# A minibinder against a Pseudovibrio phage tail terminator-like protein

The starting design is a helical minibinder of 70 residues, seated against a phage tail terminator-like protein from Pseudovibrio.

Target sequence, possibly one domain of the protein: MSENSIYMALGEHLQTLTLPPIIEGIVWAGYPTGAQPENYLYVQMLPNNPVTNSVGGTGGQLRGLWQVDVVLLRAPDKGPYEAREVAEAIRRHYSGQKLYRDGRQIIIPSIPTIAPPLIEGAYITVPVTIEYQSPIYEA

Starting binder: PFKYLFQSEQFRELVQKHPDFFESLQREAGTLSDEEILRFLREKLAETEDPENRFMLSMMIGDFLVHGRN

In silico complex, binder last:
């Protein structure tokens, strides 16, 4: 479906980023949990209500958030600074992008935001929030 | 291994588009211990250029980190 094409486009784009060596891998949201990795990216798509172009209209846009959390197990040499450097690499990678998949354009209309670090137990998390928009064509 | 991945619409689509690549990964991983699988997937990722095949490997690595080490 249309949201899946957006997910695939945004996910494929992440694959073109050279992951900083500190990151073990990427955990994709939505499936059963198990052990928590040490240092990883946690990725989820948060769709928002579509925009309709006119009164009773058939066109518009799909929109939402592509959230990439940088999650590090804290250590003397791994803290907010290290997490933010990874977050900034992600922000640069998505800033100003126009992506295409399945005949659909996905655009990143704003500079991604990097939220303040969150400390949860032994982990630090720095969320990177990437707004996306994708046109809906009339049926 | 990787049984939860087939709940993912994204993973199913990647496998449907690249069945030979997935089959080759299953064959090679099927001969490896759990400790060897993560190294194998990372080595494959380092030599793979196609974004869709890289995406498949990324999903497999993530699933292994969460489910496969214990």
């Amino acid at each position: 479906m249309s949201e899946n094409s957006i997910y695939m486009a945004l996910g494929e784009h992440l694959q073109t980023l050279t992951l900083p060596p500190i990151i073990e891998g990427i955990v994709w949201a939505g499936y059963p949990t198990g052990a928590q990795p040490e240092n990883y990216l946690y990725v989820q798509m948060l769709p928002n209500n579509p925009v309709t172009n006119s009164v009773g209209g058939t066109g518009g846009q799909l929109r939402g958030l592509w959230q990439v959390d940088v999650v590090l197990l804290r250590a003397p040499d791994k803290g907010p600074y290290e997490a933010r450097e990874v977050a900034e690499a992600i922000r640069r990678h998505y800033s100003g992008q126009k992506l295409y998949r399945d005949g659909r354009q996905i655009i990143i209309p704003s500079i991604p935001t990097i939220a303040p670090p969150l400390i949860e137990g032994a982990y630090i998390t720095v969320p990177v929030t990437i707004e996306y928009q994708s046109p809906i064509y009339e049926a | 291994p990787f049984k939860y991945l087939f709940q993912s619409e994204q993973f199913r689509e990647l496998v449907q588009k690249h069945p030979d690549f997935f089959e080759s990964l299953q064959r090679e991983a099927g001969t490896l211990s759990d400790e060897e699988i993560l190294r194998f997937l990372r080595e494959k990722l380092a030599e793979t250029e196609d974004p869709e095949n890289r995406f498949m490997l990324s999903m497999m690595i993530g699933d292994f980190l969460v489910h496969g080490r214990n």

All structures and outcomes are computed rather than measured, with each effect drawn from a comparison of predicted interfaces.

Binder helix 5 runs across the site. Its Phe55 lies between a target helix and target Trp28, Ser58 and Met59 meet the same tryptophan, and Leu65 and Val66 reach the loops around target Pro37. Binder helix 2 faces target Asn4, Tyr7 and Met8, while helix 1 rests on target Tyr31 and Pro32. Each mutant is built on the running best, initially this design.

## Around target Trp28 and Asn4

Consider S8I/S58P. Relative to the running best, predicted affinity is greatly lowered. Binder Ser8 starts against target Tyr31, and Ser58 hydrogen-bonds to target Trp28. The mutant cannot be placed reliably, so its contacts are unknown. Proline removes the hydroxyl and may distort helix 5, though its effect cannot be separated from the isoleucine's.

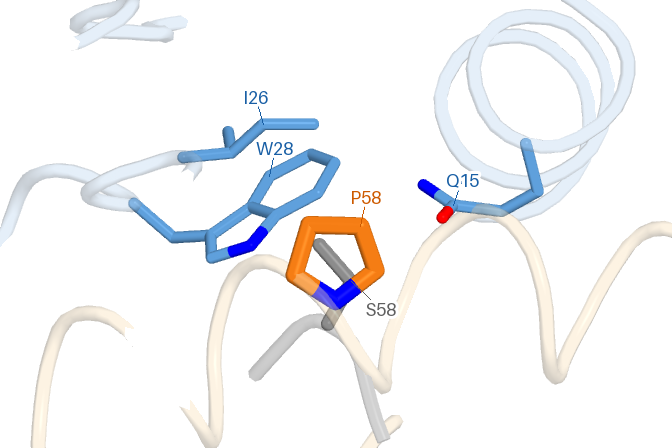
S58P is overlaid on the earlier pose, with the old side chain gray, the new one orange, and target Gln15, Ile26 and Trp28 blue. Dashes in these pictures mark polar contacts in a single prediction; some don't hold up in repeat predictions, and the text doesn't count them.

In silico, E9L/E52H/S58M should sharply lower affinity for the target. In the running best, binder Glu9 touches target Asn4 and Glu52 forms a salt bridge with target Arg101. No dependable pose emerges for the mutant. Losing that charge and crowding target Trp28 with a longer side chain are both plausible causes.

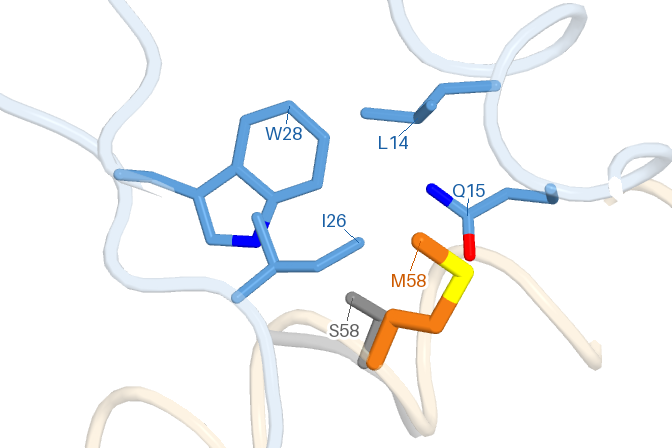
S58M is overlaid on the earlier pose beside target Leu14, Gln15, Ile26 and Trp28.

Once E9Q/Q10V is made, the binder is predicted to grip the target far more loosely. Binder Val10 keeps the glutamine's packing against target Tyr7 and Met8 but cannot supply its hydrogen bond to Asn4, which binder Gln9 now only grazes. Binder Glu13 also loses its bonds to target Asn4 and Arg101. The polar network around Asn4 appears to matter.

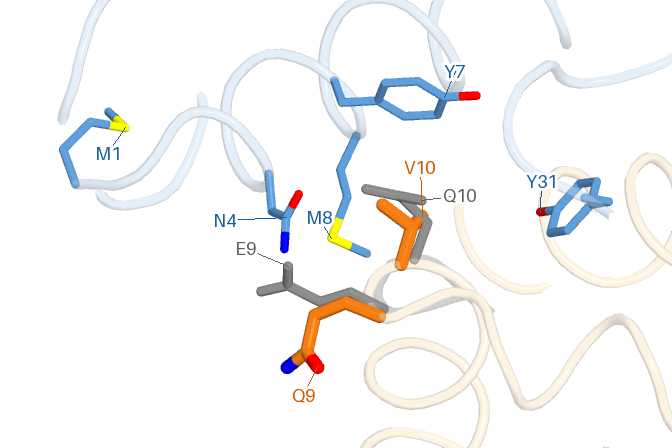
Q10V and E9Q are shown with target Asn4, Tyr7, Met8 and Tyr31.

## Target Arg101, Glu24 and Gln15

If S8A/E52L/R69Y is made, the binder is expected to bind worse. Binder Ala8 still meets target Tyr31. Leu52 avoids the glutamate's like-charge approach to target Glu12 but gives up the Arg101 salt bridge, and Tyr69 finds no steady replacement for the arginine's bridge to target Glu24. The lost charge pairs probably outweigh the relieved repulsion.

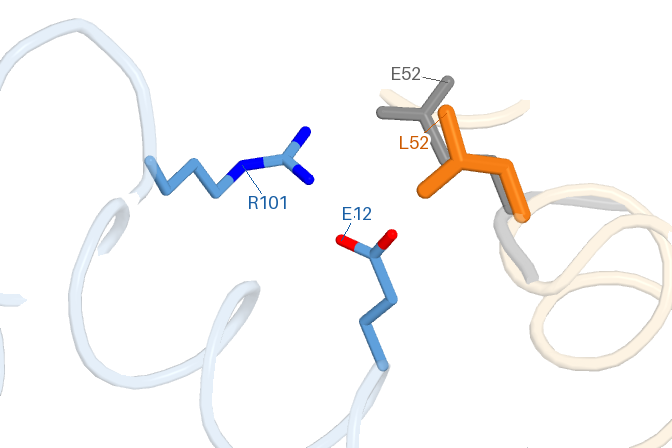
E52L is shown with target Glu12 and Arg101.

The Q7E/I61N/L65W mutant is predicted to bind much less tightly than the running best. Binder Trp65 extends the leucine's contacts to target Glu38 and Tyr40, but Glu7 nearly leaves target Tyr31, and binder Arg42 loses its hydrogen bond to the target Glu24 backbone. Position 61 stays marginal to the interface, although asparagine could weaken its helix. The wider packing does not seem to compensate.

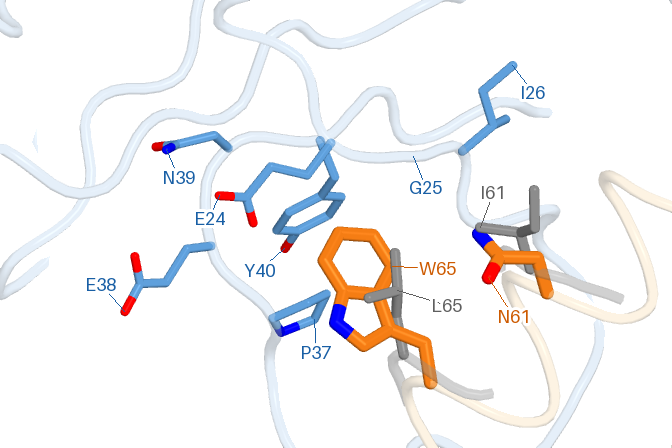
L65W and I61N appear beside target Glu24, Gly25, Pro37, Glu38 and Tyr40.

Consider M59L/R69Y. Modelled affinity falls far below that of the running best, and the placement becomes uncertain. Branched leucine may fit target Trp28 less well than the binder's flexible Met59, and the arginine that pairs with target Glu24 is again removed.

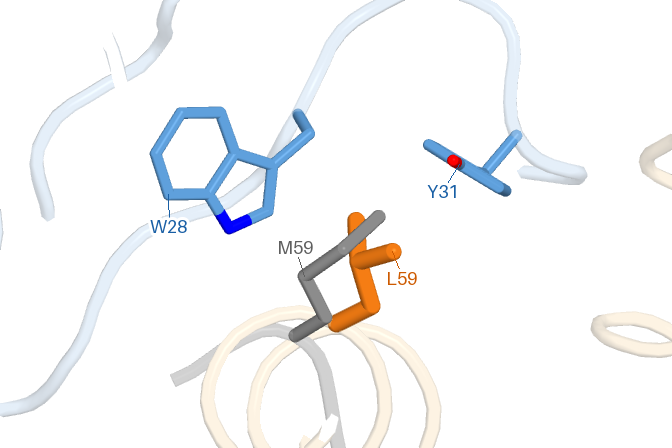
M59L is shown with target Trp28 and Tyr31.

In silico, R39A/L45K should raise affinity for the target. Neither original residue, both in binder helix 4, makes a steady target contact. Ala39 makes none either, but Lys45 hydrogen-bonds to target Gln15. A long side chain ending in a donor suits that amide and may explain the gain, though the alanine could contribute indirectly. Both changes are carried forward.

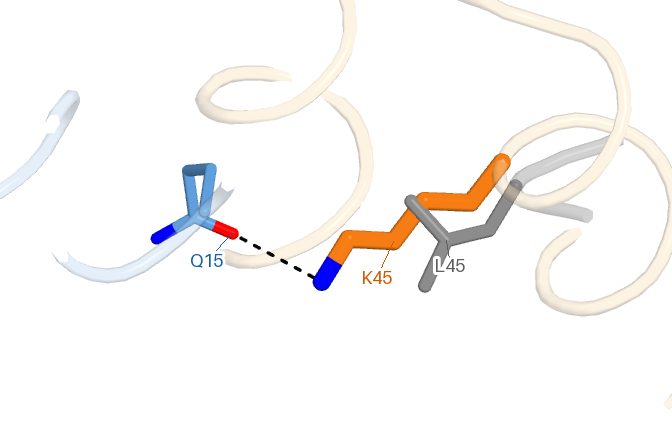
L45K is shown with target Gln15.

Once R42F/E52F is made, the binder is expected to hold the target far more loosely than the new running best does. Phenylalanine can reproduce neither binder Arg42's hydrogen bond to the target Glu24 backbone nor Glu52's salt bridge to target Arg101. These losses are a likely explanation, but there is no trustworthy pose to check.

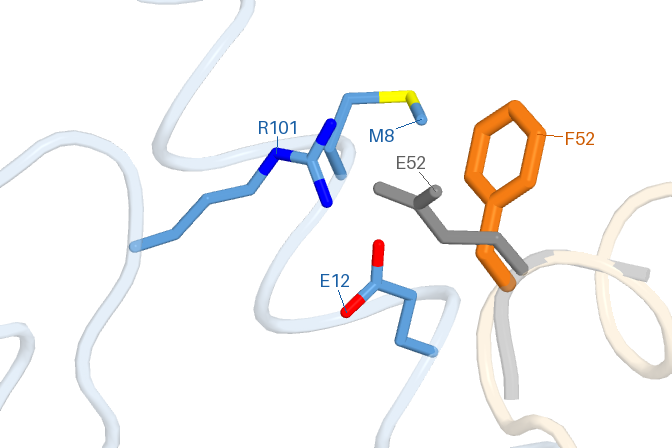
E52F is overlaid on the earlier pose near target Met8, Glu12 and Arg101.

If M59F/L65E is made, predicted binding is much worse, with no settled pose. Binder Leu65 normally lies against target Glu24, Gly25 and Pro37, so glutamate there would bring like charges together. The stiffer ring at binder position 59, beside target Trp28, may add to the cost.

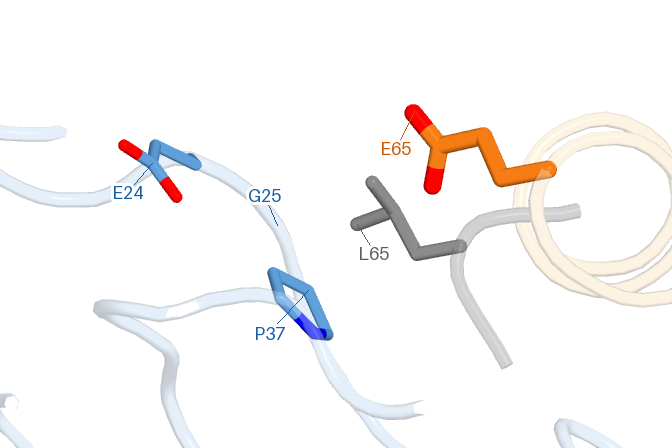
L65E is shown with target Glu24, Gly25 and Pro37.

The E13D/R54S/L65R mutant is likewise predicted to bind far less tightly, and its position is unresolved. It shortens binder Glu13, which reaches target Asn4 and Arg101, and Arg54, which bonds to the target Gln15 backbone. Mutants with either charge at binder position 65 fare badly, suggesting that the patch by target Pro37 prefers a nonpolar partner.

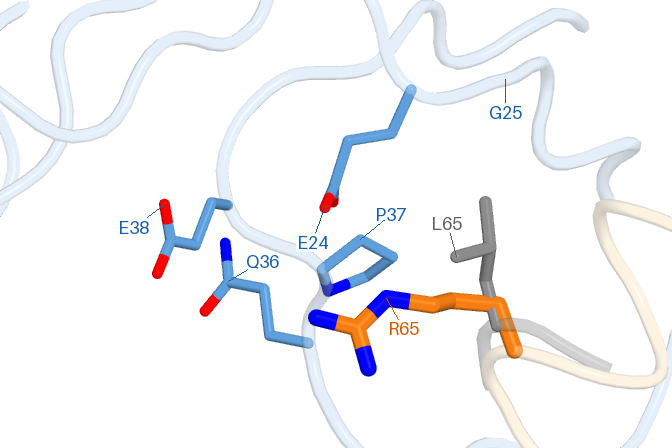
L65R is overlaid on the earlier pose among target Glu24, Gly25, Pro37 and Glu38.

## The target Ala29 to Gly34 loop and neighbouring helix

Consider S8N/Q10H/H67N. Relative to the running best, predicted affinity is raised. Binder Asn8 trades the serine's contact with target Tyr31 for a hydrogen bond to the Ala29 backbone. His10 preserves the hydrogen bond to target Asn4 and lies against Asn4 and Tyr7. Asn67 keeps the histidine's bond to the target Pro32 backbone and also reaches that of Gly34.

Short amides seem well suited to this loop's backbone, although no change is tested alone. Binder Glu13 loses its salt bridge to target Arg101, so that pair appears dispensable. All three changes join the running best.

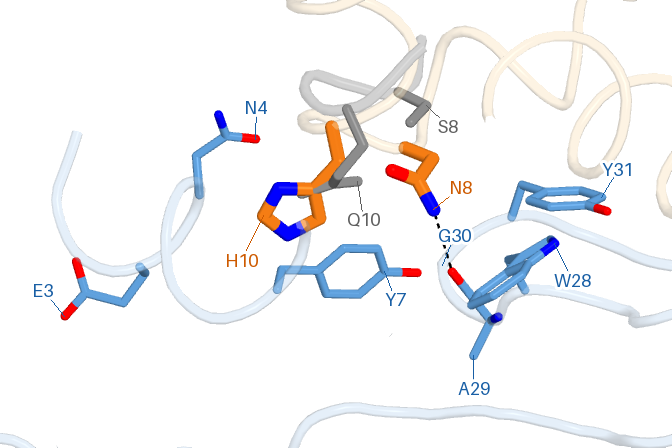
Q10H and S8N are shown with target Asn4, Tyr7, Ala29 and Tyr31.

In silico, H10F/E35S/M59F should lower affinity for the target. Binder Phe10 retains the histidine's packing without its hydrogen bond to target Asn4, echoing the earlier valine. Phe59 meets target Tyr7 and Trp28 as methionine does, and position 35 has no steady contact either way. Binder Val66 loses a backbone bond to target Gly34. The missing hydrogen bonds may account for the drop.

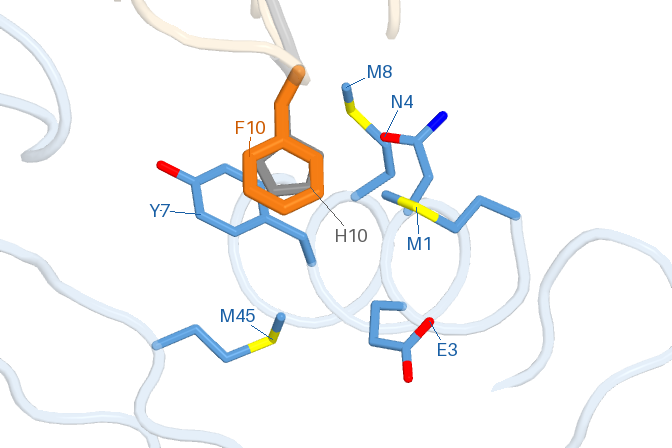
H10F appears beside target Glu3, Asn4, Tyr7 and Met8.

## The centre of binder helix 5

Once R42P/S58K is made, the modelled grip is far looser and no reliable pose remains. Proline removes binder Arg42's bond to target Glu24 and may disrupt helix 4. Lysine brings bulk and charge to where binder Ser58 fits against target Trp28. Together with the proline and methionine mutants at 58, this suggests a site for a small hydrogen-bonding residue.

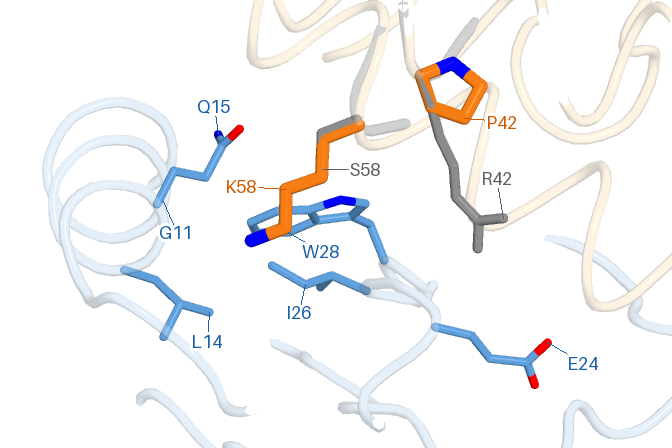
S58K and R42P are overlaid on the earlier pose with target Gln15, Glu24, Ile26 and Trp28.

If Y4P/F55Y is made, the binder is expected to bind much worse, and it cannot be positioned with confidence. Binder Phe55 nests among target Tyr7, Met8, Gly11, Glu12, Gln15 and Trp28, where an added hydroxyl may lack room. Proline could equally be responsible, since it removes binder Tyr4's ring from target Tyr31 and Pro32.

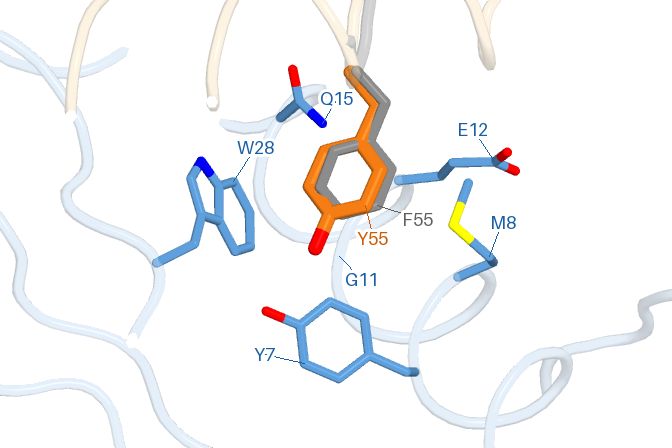
F55Y is overlaid on the earlier pose among target Tyr7, Met8, Gly11, Glu12, Gln15 and Trp28.

## Around target Tyr31 and Met8

The N8L/D63L mutant is predicted to bind far less tightly than the running best. Both leucines rest against target Tyr31, but binder Asn8's hydrogen bond to target Ala29 is gone, as is the bond from the binder Asp63 backbone to Tyr31. Binder Gln7 also leaves target Tyr31 and Pro32. Nonpolar contact seems a poor substitute for hydrogen bonding here.

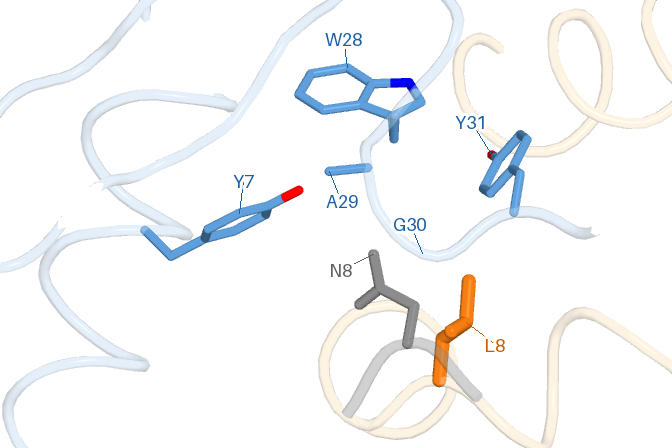
N8L is shown with target Trp28, Ala29, Gly30 and Tyr31.

Consider R54L/D63W. Computed affinity is greatly lowered. Binder Leu54 touches target Gln15 more fully than the arginine does, and Trp63 stays against target Tyr31, though without the backbone hydrogen bond. Binder Tyr4 and Gln7 lose contacts with the same loop, so the large ring may be displacing helix 1.

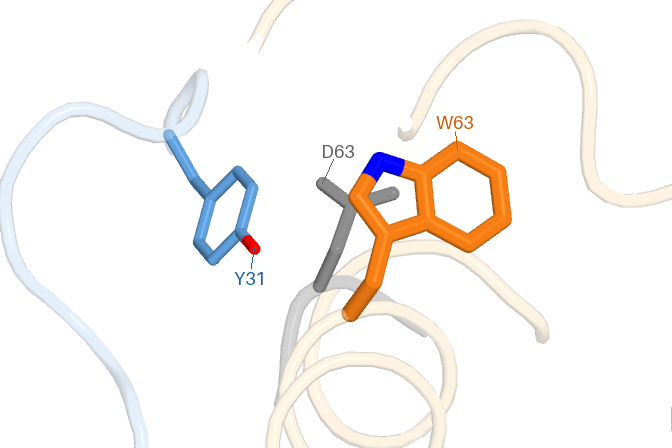
D63W is shown with target Tyr31.

In silico, L5I/E52N/F55M should weaken affinity considerably. The binder shifts, and Ile5 lacks the leucine's contact with target Tyr31. Asn52 replaces the salt bridge to target Arg101 with a hydrogen bond. Met55 retains target Met8, Gly11 and Glu12 but no longer reaches Tyr7, Gln15 or Trp28, suggesting that a flexible chain cannot fill the ring's space.

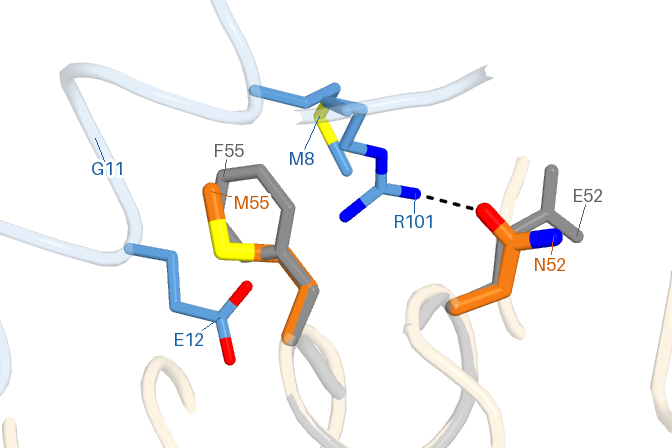
F55M and E52N are shown with target Met8, Gly11, Glu12 and Arg101, with the old binder overlaid on the new pose.

Once Q7H/L14Y is made, the binder is predicted to grip far more loosely. Binder His7 keeps the glutamine's contacts with target Tyr31 and Pro32, while Tyr14 loses the leucine's contact with target Met8. Binder Ser58 loses its packing against target Trp28, yet it, Lys45 and Arg54 gain hydrogen bonds to target Gln15. The contacts do not readily explain so large a drop.

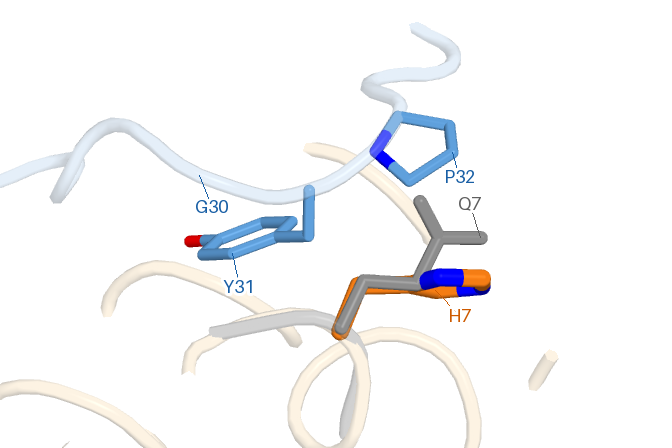
Q7H is shown with target Gly30, Tyr31 and Pro32.

## The whole interface

The best design overall carries S8N/Q10H/R39A/L45K/H67N and is predicted to bind better than the start.

Final binder: PFKYLFQNEHFRELVQKHPDFFESLQREAGTLSDEEILAFLREKKAETEDPENRFMLSMMIGDFLVNGRN

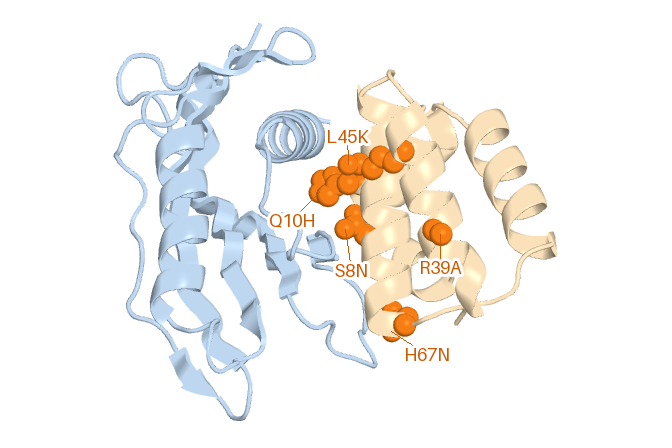
The final complex shows the target in pale blue and the binder in pale orange, with side chains that differ from the start as orange spheres.

Because every mutant combines changes, the preferences at single positions are inferences. The predictions favor a core on binder helix 5: phenylalanine at 55 over target Gly11, a small hydrogen-bonding serine at 58 and flexible methionine at 59 against target Trp28, and modest nonpolar residues at 65 and 66 by target Pro37. Binder Tyr4 and Leu5 cover target Tyr31, and Leu14 covers target Met8.

Around this core, they favor hydrogen bonds: asparagines at binder positions 8 and 67 for the target loop backbone, His10 and Glu13 for target Asn4, and Arg42 for the target Glu24 backbone. They also favor keeping binder Glu52 opposite target Arg101 and Asp63 beside target Tyr31. Lys45 with Ala39 is favored too, although the lysine's bond to target Gln15 does not persist in the final model.

The predictions argue against prolines in the binder's contacting helices, bulk at 58 or 63, charge at 65, and trading polar bonds at the rim for extra hydrophobic surface.